# Mutating a minibinder against an IS200/IS605 family transposase

Target, from a Candidatus Lokiarchaeota archaeon: MIRYNKDLHRVYSLIYHLIFAVKYRQQVFVEDIGIIGDIKDKTIDLSEGFEVEVLEIECGIEHIHLVISAKPTLDMTKYIHIVKGHSSSYIRDKYSDFFSDILWGNHFWSQSYIIATTGNVSTDVLKRYVEEQRGRDISAD

Starting 76-residue binder: QESKLRRRRQKSPDGKVDIEVFLNTYKPDPDSDDWANIMDVAVNDGNGEYVPKAYPDLTAAQLTHAIKVAQDMMKE

In silico complex, binder last:
Amino acid sequence: MIRYNKDLHRVYSLIYHLIFAVKYRQQVFVEDIGIIGDIKDKTIDLSEGFEVEVLEIECGIEHIHLVISAKPTLDMTKYIHIVKGHSSSYIRDKYSDFFSDILWGNHFWSQSYIIATTGNVSTDVLKRYVEEQRGRDISAD
Amino acid sequence: QESKLRRRRQKSPDGKVDIEVFLNTYKPDPDSDDWANIMDVAVNDGNGEYVPKAYPDLTAAQLTHAIKVAQDMMKE
Repeated sequence: MIRYNKDLHRVYSLIYHLIFAVKYRQQVFVEDIGIIGDIKDKTIDLSEGFEVEVLEIECGIEHIHLVISAKPTLDMTKYIHIVKGHSSSYIRDKYSDFFSDILWGNHFWSQSYIIATTGNVSTDVLKRYVEEQRGRDISAD
Repeated sequence: QESKLRRRRQKSPDGKVDIEVFLNTYKPDPDSDDWANIMDVAVNDGNGEYVPKAYPDLTAAQLTHAIKVAQDMMKE
């Protein structure tokens, strides 16, 4: 097999920014119970099964930003379905006491999700956005 | 199979962010309740021209406003 590894890899890899919001904008991604680390780890584990590389993953208080590198042949719809469904089941089961005070039926994630397909990756804006959403002072005030 | 393209120009309430948000909405799987929304953003360059910006090139304020506009559009 003949490969131009770097140039051919860059031609066949696409960068996606995915945004999943929690249903009803419930503010579930609190920092003091481990839920953020757990959903990040679960998302990375699920991504490995699809040959998807997670370049960045950050949680706002009611949504997750996911930046991935994937081949054009990826079944993106199936990937998103599995990530949303399995991450939801995992978090709801592990944190069932936390969620027992919230009545929202069977849905954790909003049905609508956002894809930003710009192709370029810059982590600074995403990290700053996430920190500002959490009320953390990035601007020194 | 069909997509729906929507666009909205909206300044932030404080007037400091002036953008145009594009959403291409489609149903990725007929057996799922999910809706996929491909978002693109253009930023007013100060001369009335809305210049497309890559998602990583947006400021945090621009990103915040764009997501809010997109979420409002998705409710419609």

The site centred on a target strand running from Ser112 to Thr117. The binder's third strand paired with it, with Trp35, Asn37 and Met39 forming backbone hydrogen bonds to target Gln111, Tyr113 and Ile115. The binder's helix lay against target Ile19, Ile114, Arg128 and Tyr129.

All structures and changes in binding were computed, and none was checked by experiment. Below, residues belong to the binder unless marked as the target's.

## Asn37→Tyr/Tyr55→Leu/Pro56→Ala/Ala60→Glu

With these mutations, affinity was predicted to fall sharply. Asn37 had bonded to the target strand, loop residues Tyr55 and Pro56 had met target Ala116, Thr118, Asn120 and Val121, and helix residue Ala60 had touched target Arg128. The variant could not be placed reliably, leaving the cause unclear.

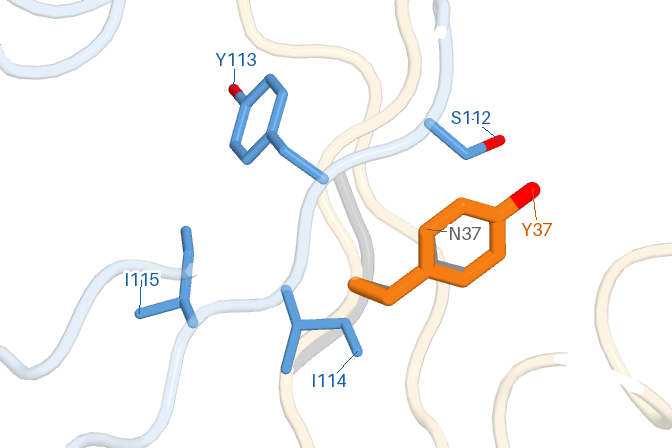
Asn37→Tyr overlaid on the earlier pose near target Tyr113 and Ile115, with the old side chain gray, the new one orange and target residues blue. These views use one predicted model apiece and draw its polar contacts as dashes; a bond that most other predictions lack is treated as absent in the text.

## Tyr55→His/Leu58→Tyr

Here is what this loop pair did: it greatly lowered predicted affinity. Tyr55 had rested on target Ala116 and Thr118, while Leu58 had grazed target Val125. A more polar histidine or a bulkier tyrosine may have fitted poorly, but no dependable complex emerged to check either idea.

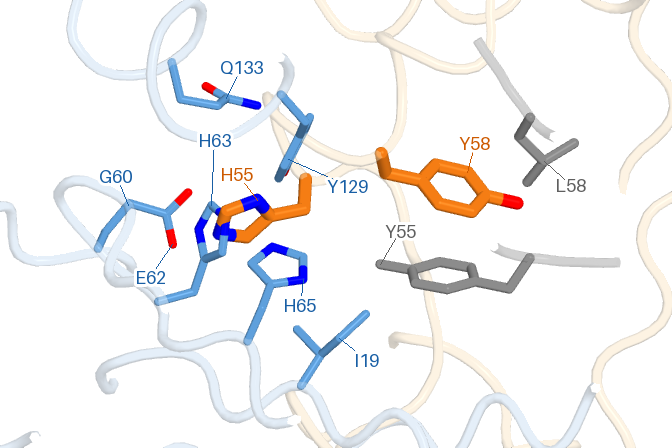
Tyr55→His/Leu58→Tyr overlaid on the earlier pose, with target Ile19, His63, His65 and Tyr129.

## Pro28→Ala/Ile38→Val/Pro56→Ile/Ala70→Ile

The computed verdict on this set was a large loss. The loop prolines had contacted target Thr77, Asn120 and Val121, while Ile38 and Ala70 had brushed the target strand. The variant's placement was uncertain, so no single mutation could be blamed.

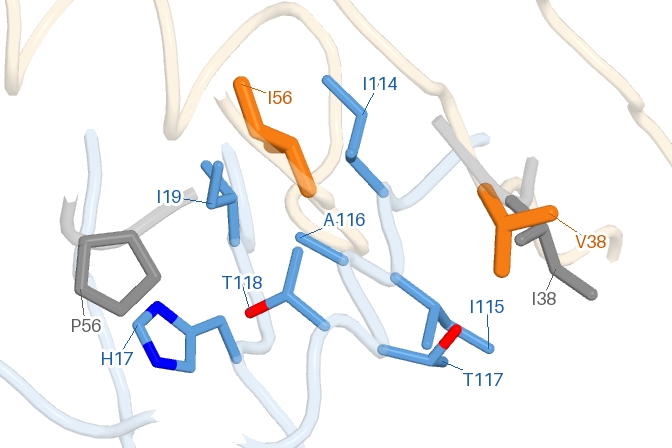
Pro56→Ile/Ile38→Val overlaid on the earlier pose beside target Ile114 to Thr118.

## Tyr55→Ile/Lys75→Phe

Judged against the start, this variant's predicted hold was far firmer, making it the best design so far. Ile55 kept the contacts with target Ala116 and Thr118 and added target His17. At the helix's end, Lys75 had lacked a steady partner, whereas Phe75 lay against target Ala21, Arg25 and Ser110, plausibly burying its ring.

The binder also shifted, and Asp72 formed a salt bridge with target Arg25. Either mutation, or both, could explain the gain.

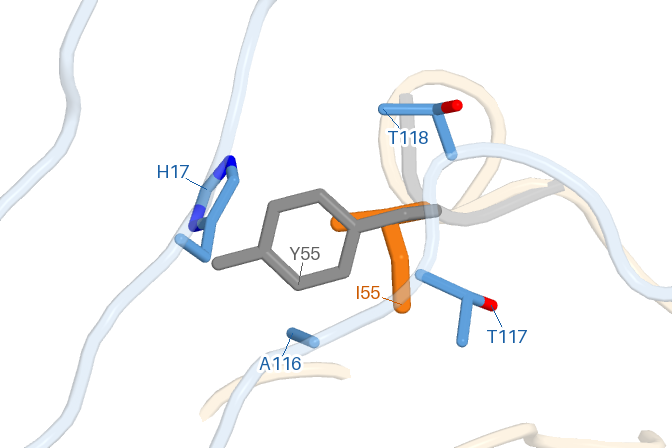
Tyr55→Ile near target His17, Ala116 and Thr118, with the old binder overlaid on the new pose.

## Pro28→Ala/Ala36→Ile/Asp40→Val/Pro52→Val

With these mutations added to the new best design, affinity was expected to drop steeply. Ile36 reached target Ile115 as well as Tyr113, but Ala28 lost target Thr77 and the binder moved. A larger side chain on the pairing strand may have disturbed its seating.

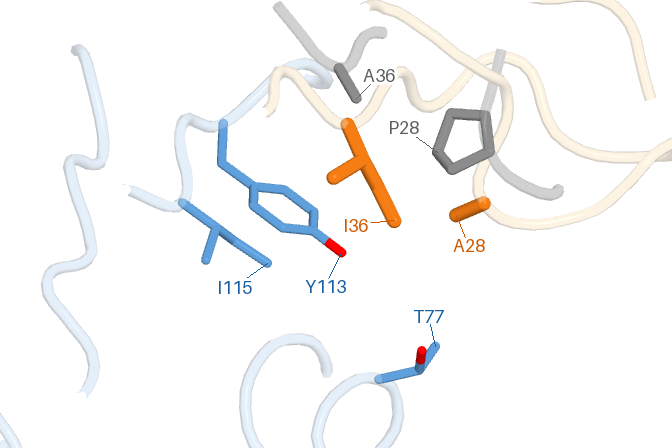
Ala36→Ile/Pro28→Ala with target Thr77, Tyr113 and Ile115.

## Pro28→Asn/Lys53→Tyr

This pair cut predicted affinity severely. Asn28 only skimmed target Thr77, where proline had sat snugly, and position 53 on the fourth strand had no stable contact before or after. Losing proline's rigidity may have loosened the loop.

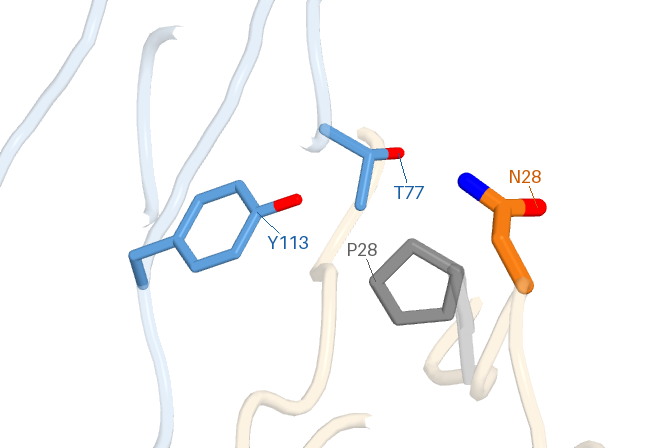
Pro28→Asn beside target Thr77 and Tyr113.

## Asn37→Ser/Ile38→Leu

The prediction for these strand mutations was a heavy loss. Beyond its backbone pairing, Asn37 had used its side chain to bond to the backbone of target Tyr113 and lean on target Ile114. Serine may be too short for that, though no trustworthy pose was obtained and Leu38 could share the blame.

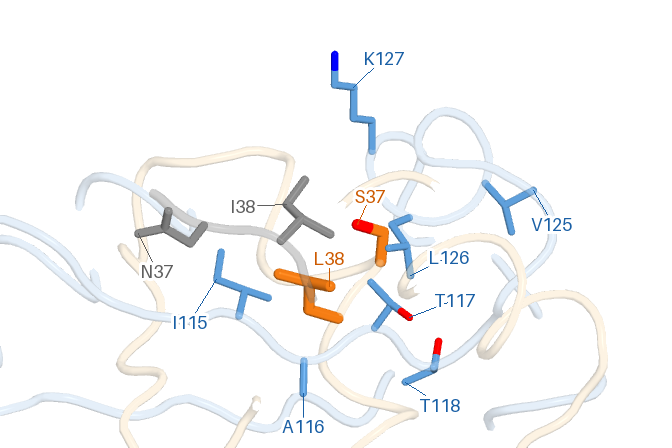
Asn37→Ser/Ile38→Leu overlaid on the earlier pose, with target Ile115, Thr117 and Leu126.

## Ala36→Leu/Phe75→Ile

Against the best design so far, this variant's modelled hold was much looser. Ile75 kept only a faint contact with target Arg25, suggesting that a branched side chain could not cover the ring's patch. Leu36 gained target Ile115 and Tyr129, but the binder shifted and Pro28 left target Thr77.

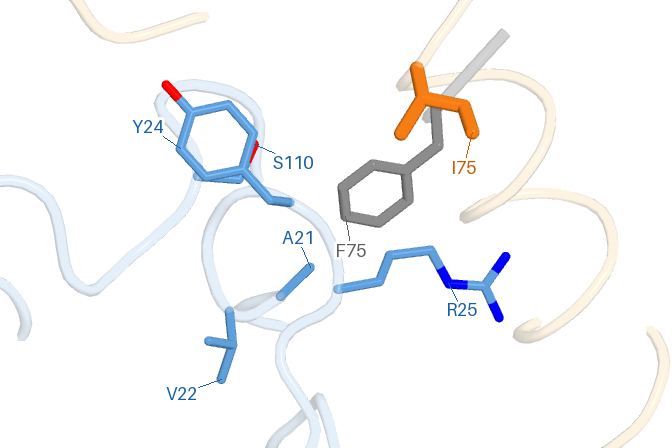
Phe75→Ile with target Ala21, Arg25 and Ser110.

## Asp34→Glu/Asp40→Val

With this pair, affinity was predicted to stay about level, and neither mutation was kept. Loop residue Glu34 preserved the negative charge and the salt bridge to target Lys84. Val40 gave up only a marginal contact with target Leu126.

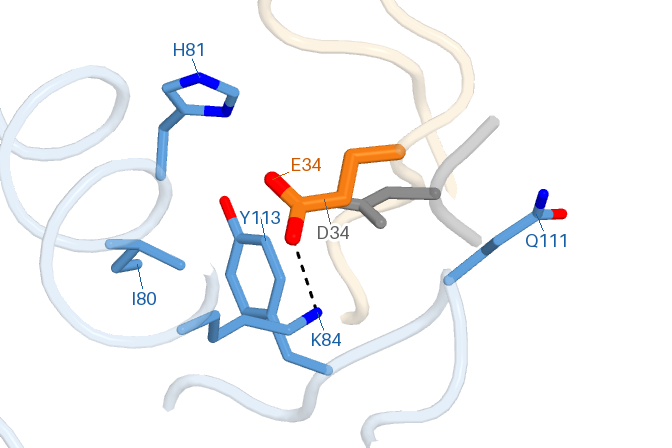
Asp34→Glu near target Lys84 and Tyr113.

## Pro56→Gly/Met74→Ser

These mutations raised predicted affinity, and both were carried forward. The contacts did not readily explain why. Gly56 grazed target Thr118 as proline had, and Ser74 surrendered most of methionine's packing against target Ser112, Tyr113 and Ile114. The binder resettled with Ala70 against target Ile114, perhaps helped by a more flexible loop.

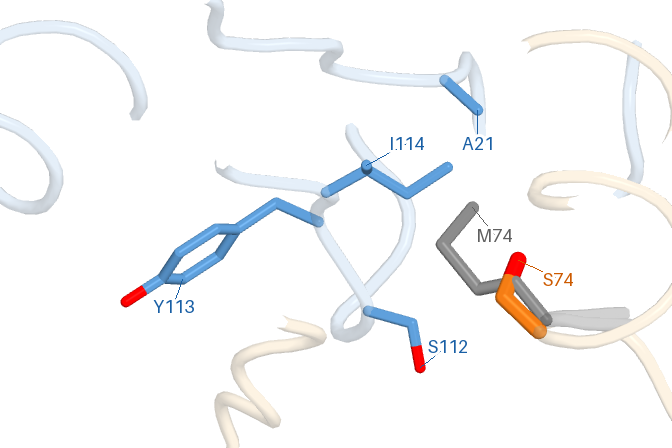
Met74→Ser beside target Ser112, Tyr113 and Ile114.

## Pro28→Asn/Trp35→Asn/Gln71→Tyr/Phe75→Gln

The computed verdict here was a large loss. Asn35 kept the strand pairing and Asn28 gained a hydrogen bond to target Tyr113. However, Tyr71 traded target Ile19 and His63 for Ala21, and Gln75 made only glancing contacts. That again suggested a role for the Phe75 ring, without isolating it.

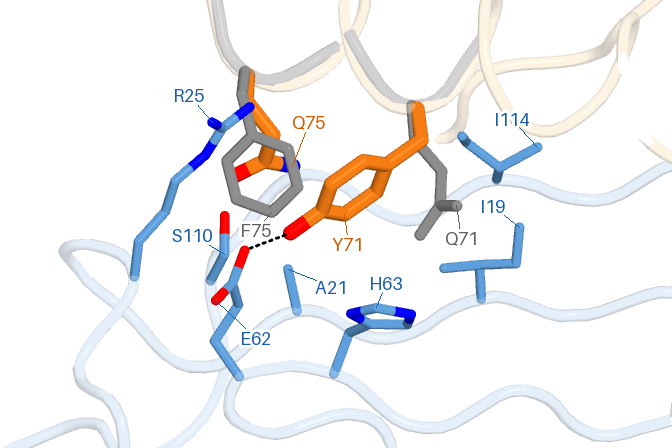
Gln71→Tyr/Phe75→Gln near target Ala21, Arg25 and His63, with the old binder overlaid on the new pose.

## Gly56→Thr/Gln71→His

Compared with the best design so far, this variant's predicted grip was far weaker. Gln71 had fitted among target Ile19, His63 and Ile114. A rigid ring there, or a branched residue in the loop, may have been awkward, but the model gave no reliable placement.

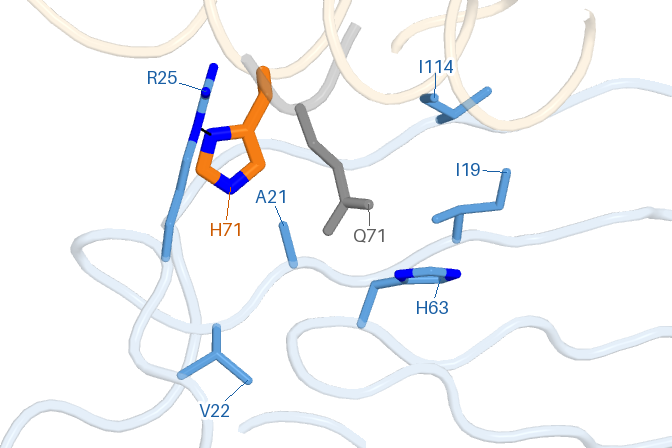
Gln71→His with target Ile19, His63 and Ile114.

## Asp34→Glu/Thr64→Lys/Gln71→Leu/Ser74→Met

With this set, affinity was expected to increase, and the variant became the best design so far. Leu71 lay against target His63 and Ile114, and the restored Met74 again covered target Ser112, Tyr113 and Ile114. Glu34 kept the salt bridge, while Lys64 had no lasting partner. Nonpolar packing around target Ile114 was a plausible source of the gain.

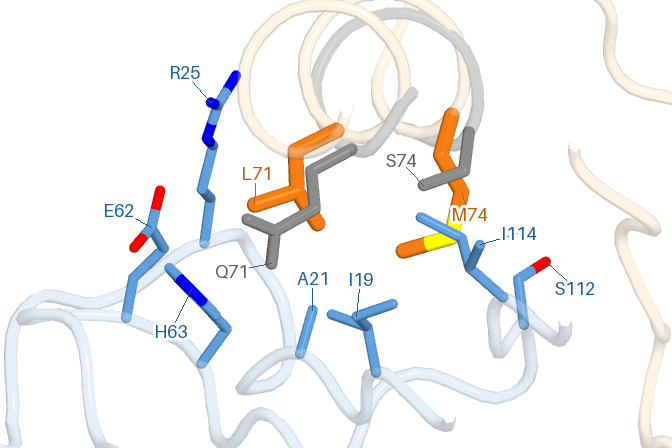
Gln71→Leu/Ser74→Met near target His63, Ser112 and Ile114, with the old binder overlaid on the new pose.

## Arg9→Gln/Glu49→His

This pair left predicted affinity essentially unchanged and was not adopted. Both positions were peripheral. Residue 9 on the first strand had no steady contact in either form, and loop residue 49 went from brushing target Gln133 and Arg136 to brushing only the latter.

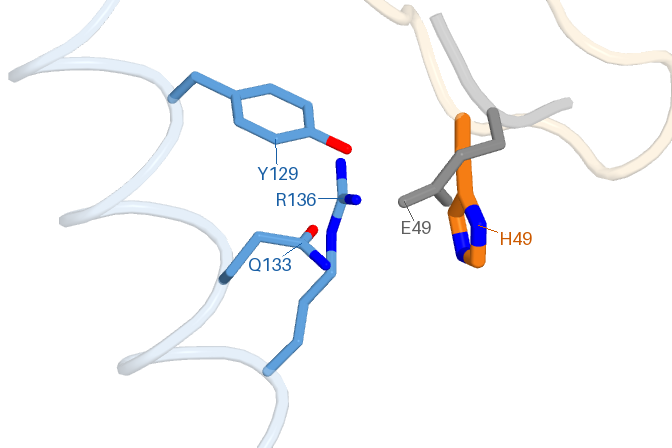
Glu49→His near target Gln133 and Arg136.

## Asn37→Phe/Asp40→Phe

The modelled result for these strand mutations was a loss. Phe37 kept the backbone pairing and touched target Ser112 and Ile114, but its ring could not supply asparagine's extra hydrogen bond to target Tyr113. Phe40 lost the contact with target Val121 and the hydrogen bonds to target Ser122 that Asp40 had by then acquired.

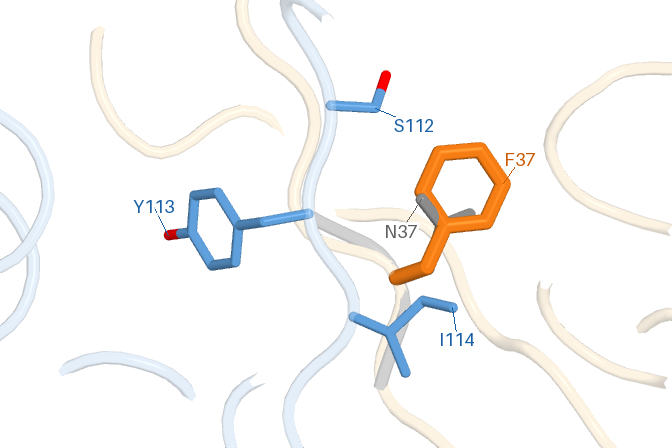
Asn37→Phe beside target Ser112 to Ile114, with the old binder overlaid on the new pose.

## Leu5→Asp/Arg7→Asn/Arg9→Tyr/Trp35→Tyr

Judged against the best design so far, this variant's computed hold was looser. Tyr35 reproduced tryptophan's contacts, and Tyr9 stayed unengaged. The likelier costs were at Asp5, which lost leucine's packing against target Val125 and Arg128, and Asn7, which lost a salt bridge to target Glu132.

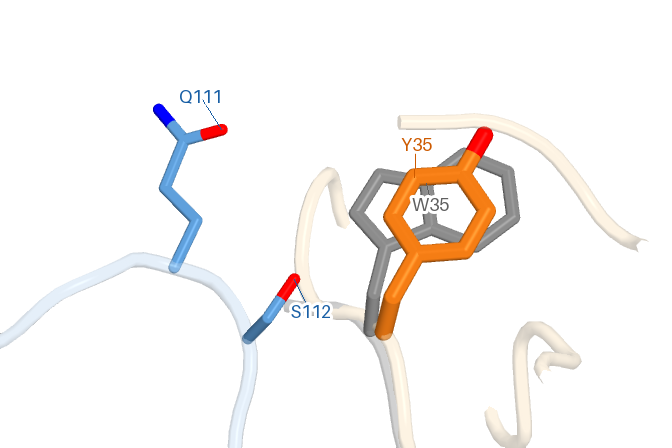
Trp35→Tyr with target Gln111 and Ser112.

## Asn24→Leu/Ala36→Leu

With these two leucines, affinity was predicted to decrease. Leu24 on the second strand gained target Leu126 and Tyr129, and Leu36 added target Ile115. Yet the binder shifted, drawing Leu71 off target Ile114 and Met74 off target Tyr113. The new contacts apparently did not repay those lost elsewhere.

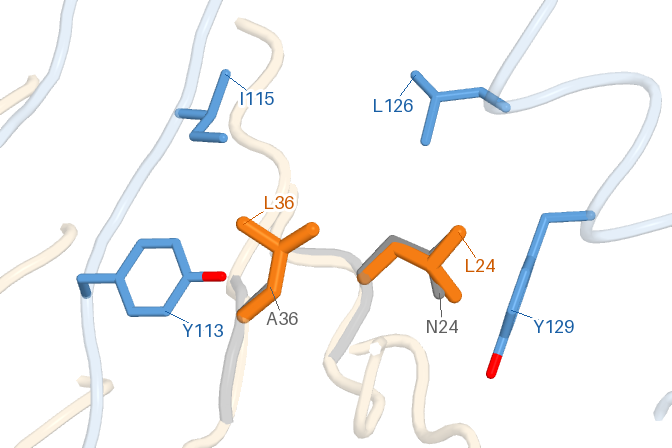
Ala36→Leu/Asn24→Leu near target Ile115, Leu126 and Tyr129, with the old binder overlaid on the new pose.

## Asp40→Ser/Lys68→Ser

These serines kept predicted affinity about the same and were not retained. Position 68 on the helix still skimmed target Arg25. Ser40 lost aspartate's contacts with target Val121 and Ser122, suggesting that those hydrogen bonds contributed little, perhaps because water could replace them.

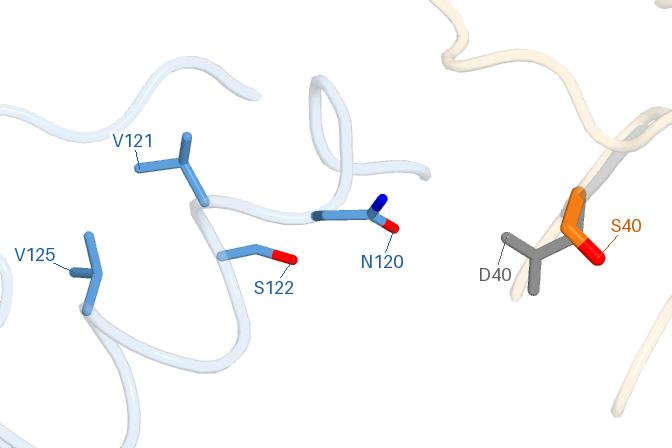
Asp40→Ser beside target Val121 and Ser122.

## The best design overall

Final sequence: QESKLRRRRQKSPDGKVDIEVFLNTYKPDPDSDEWANIMDVAVNDGNGEYVPKAIGDLTAAQLKHAIKVALDMMFE

This design carried Asp34→Glu/Tyr55→Ile/Pro56→Gly/Thr64→Lys/Gln71→Leu/Lys75→Phe. It was predicted to bind far better than the start, with a confidently modelled interface.

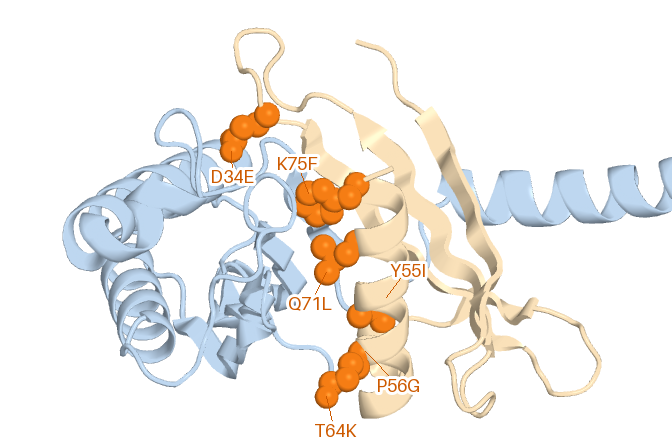
The final complex, with the target pale blue, the binder pale orange and side chains that differ from the start as orange spheres.

## What this target wants from a binder

The predictions favored a strand paired with target Gln111, Tyr113 and Ile115 through binder positions 35, 37 and 39, with a small alanine at 36 and a hydrogen-bonding asparagine at 37. On the helix, they favored nonpolar Leu71 and Met74 around target Ile114, although Ser74 also appeared in an improved variant, and aromatic Phe75 against target Ala21, Tyr24, Arg25 and Ser110.

Around this core, the best design had Ile55 near target His17, flexible Gly56, rigid Pro28 at target Thr77 and nonpolar Leu5 on target Val125. Either acidic residue at 34 paired with target Lys84, and Arg7 and Asp72 met target Glu132 and Arg25 respectively. Positions 9, 40, 49 and 68 tolerated some change.

The predictions disfavored variants that enlarged Ala36, put a ring at 71, or replaced Pro28, Asn37 or Phe75. Those mutations always came with others, so each warning is an inference. Added packing was also a poor guide when it came with the loss of established contacts elsewhere.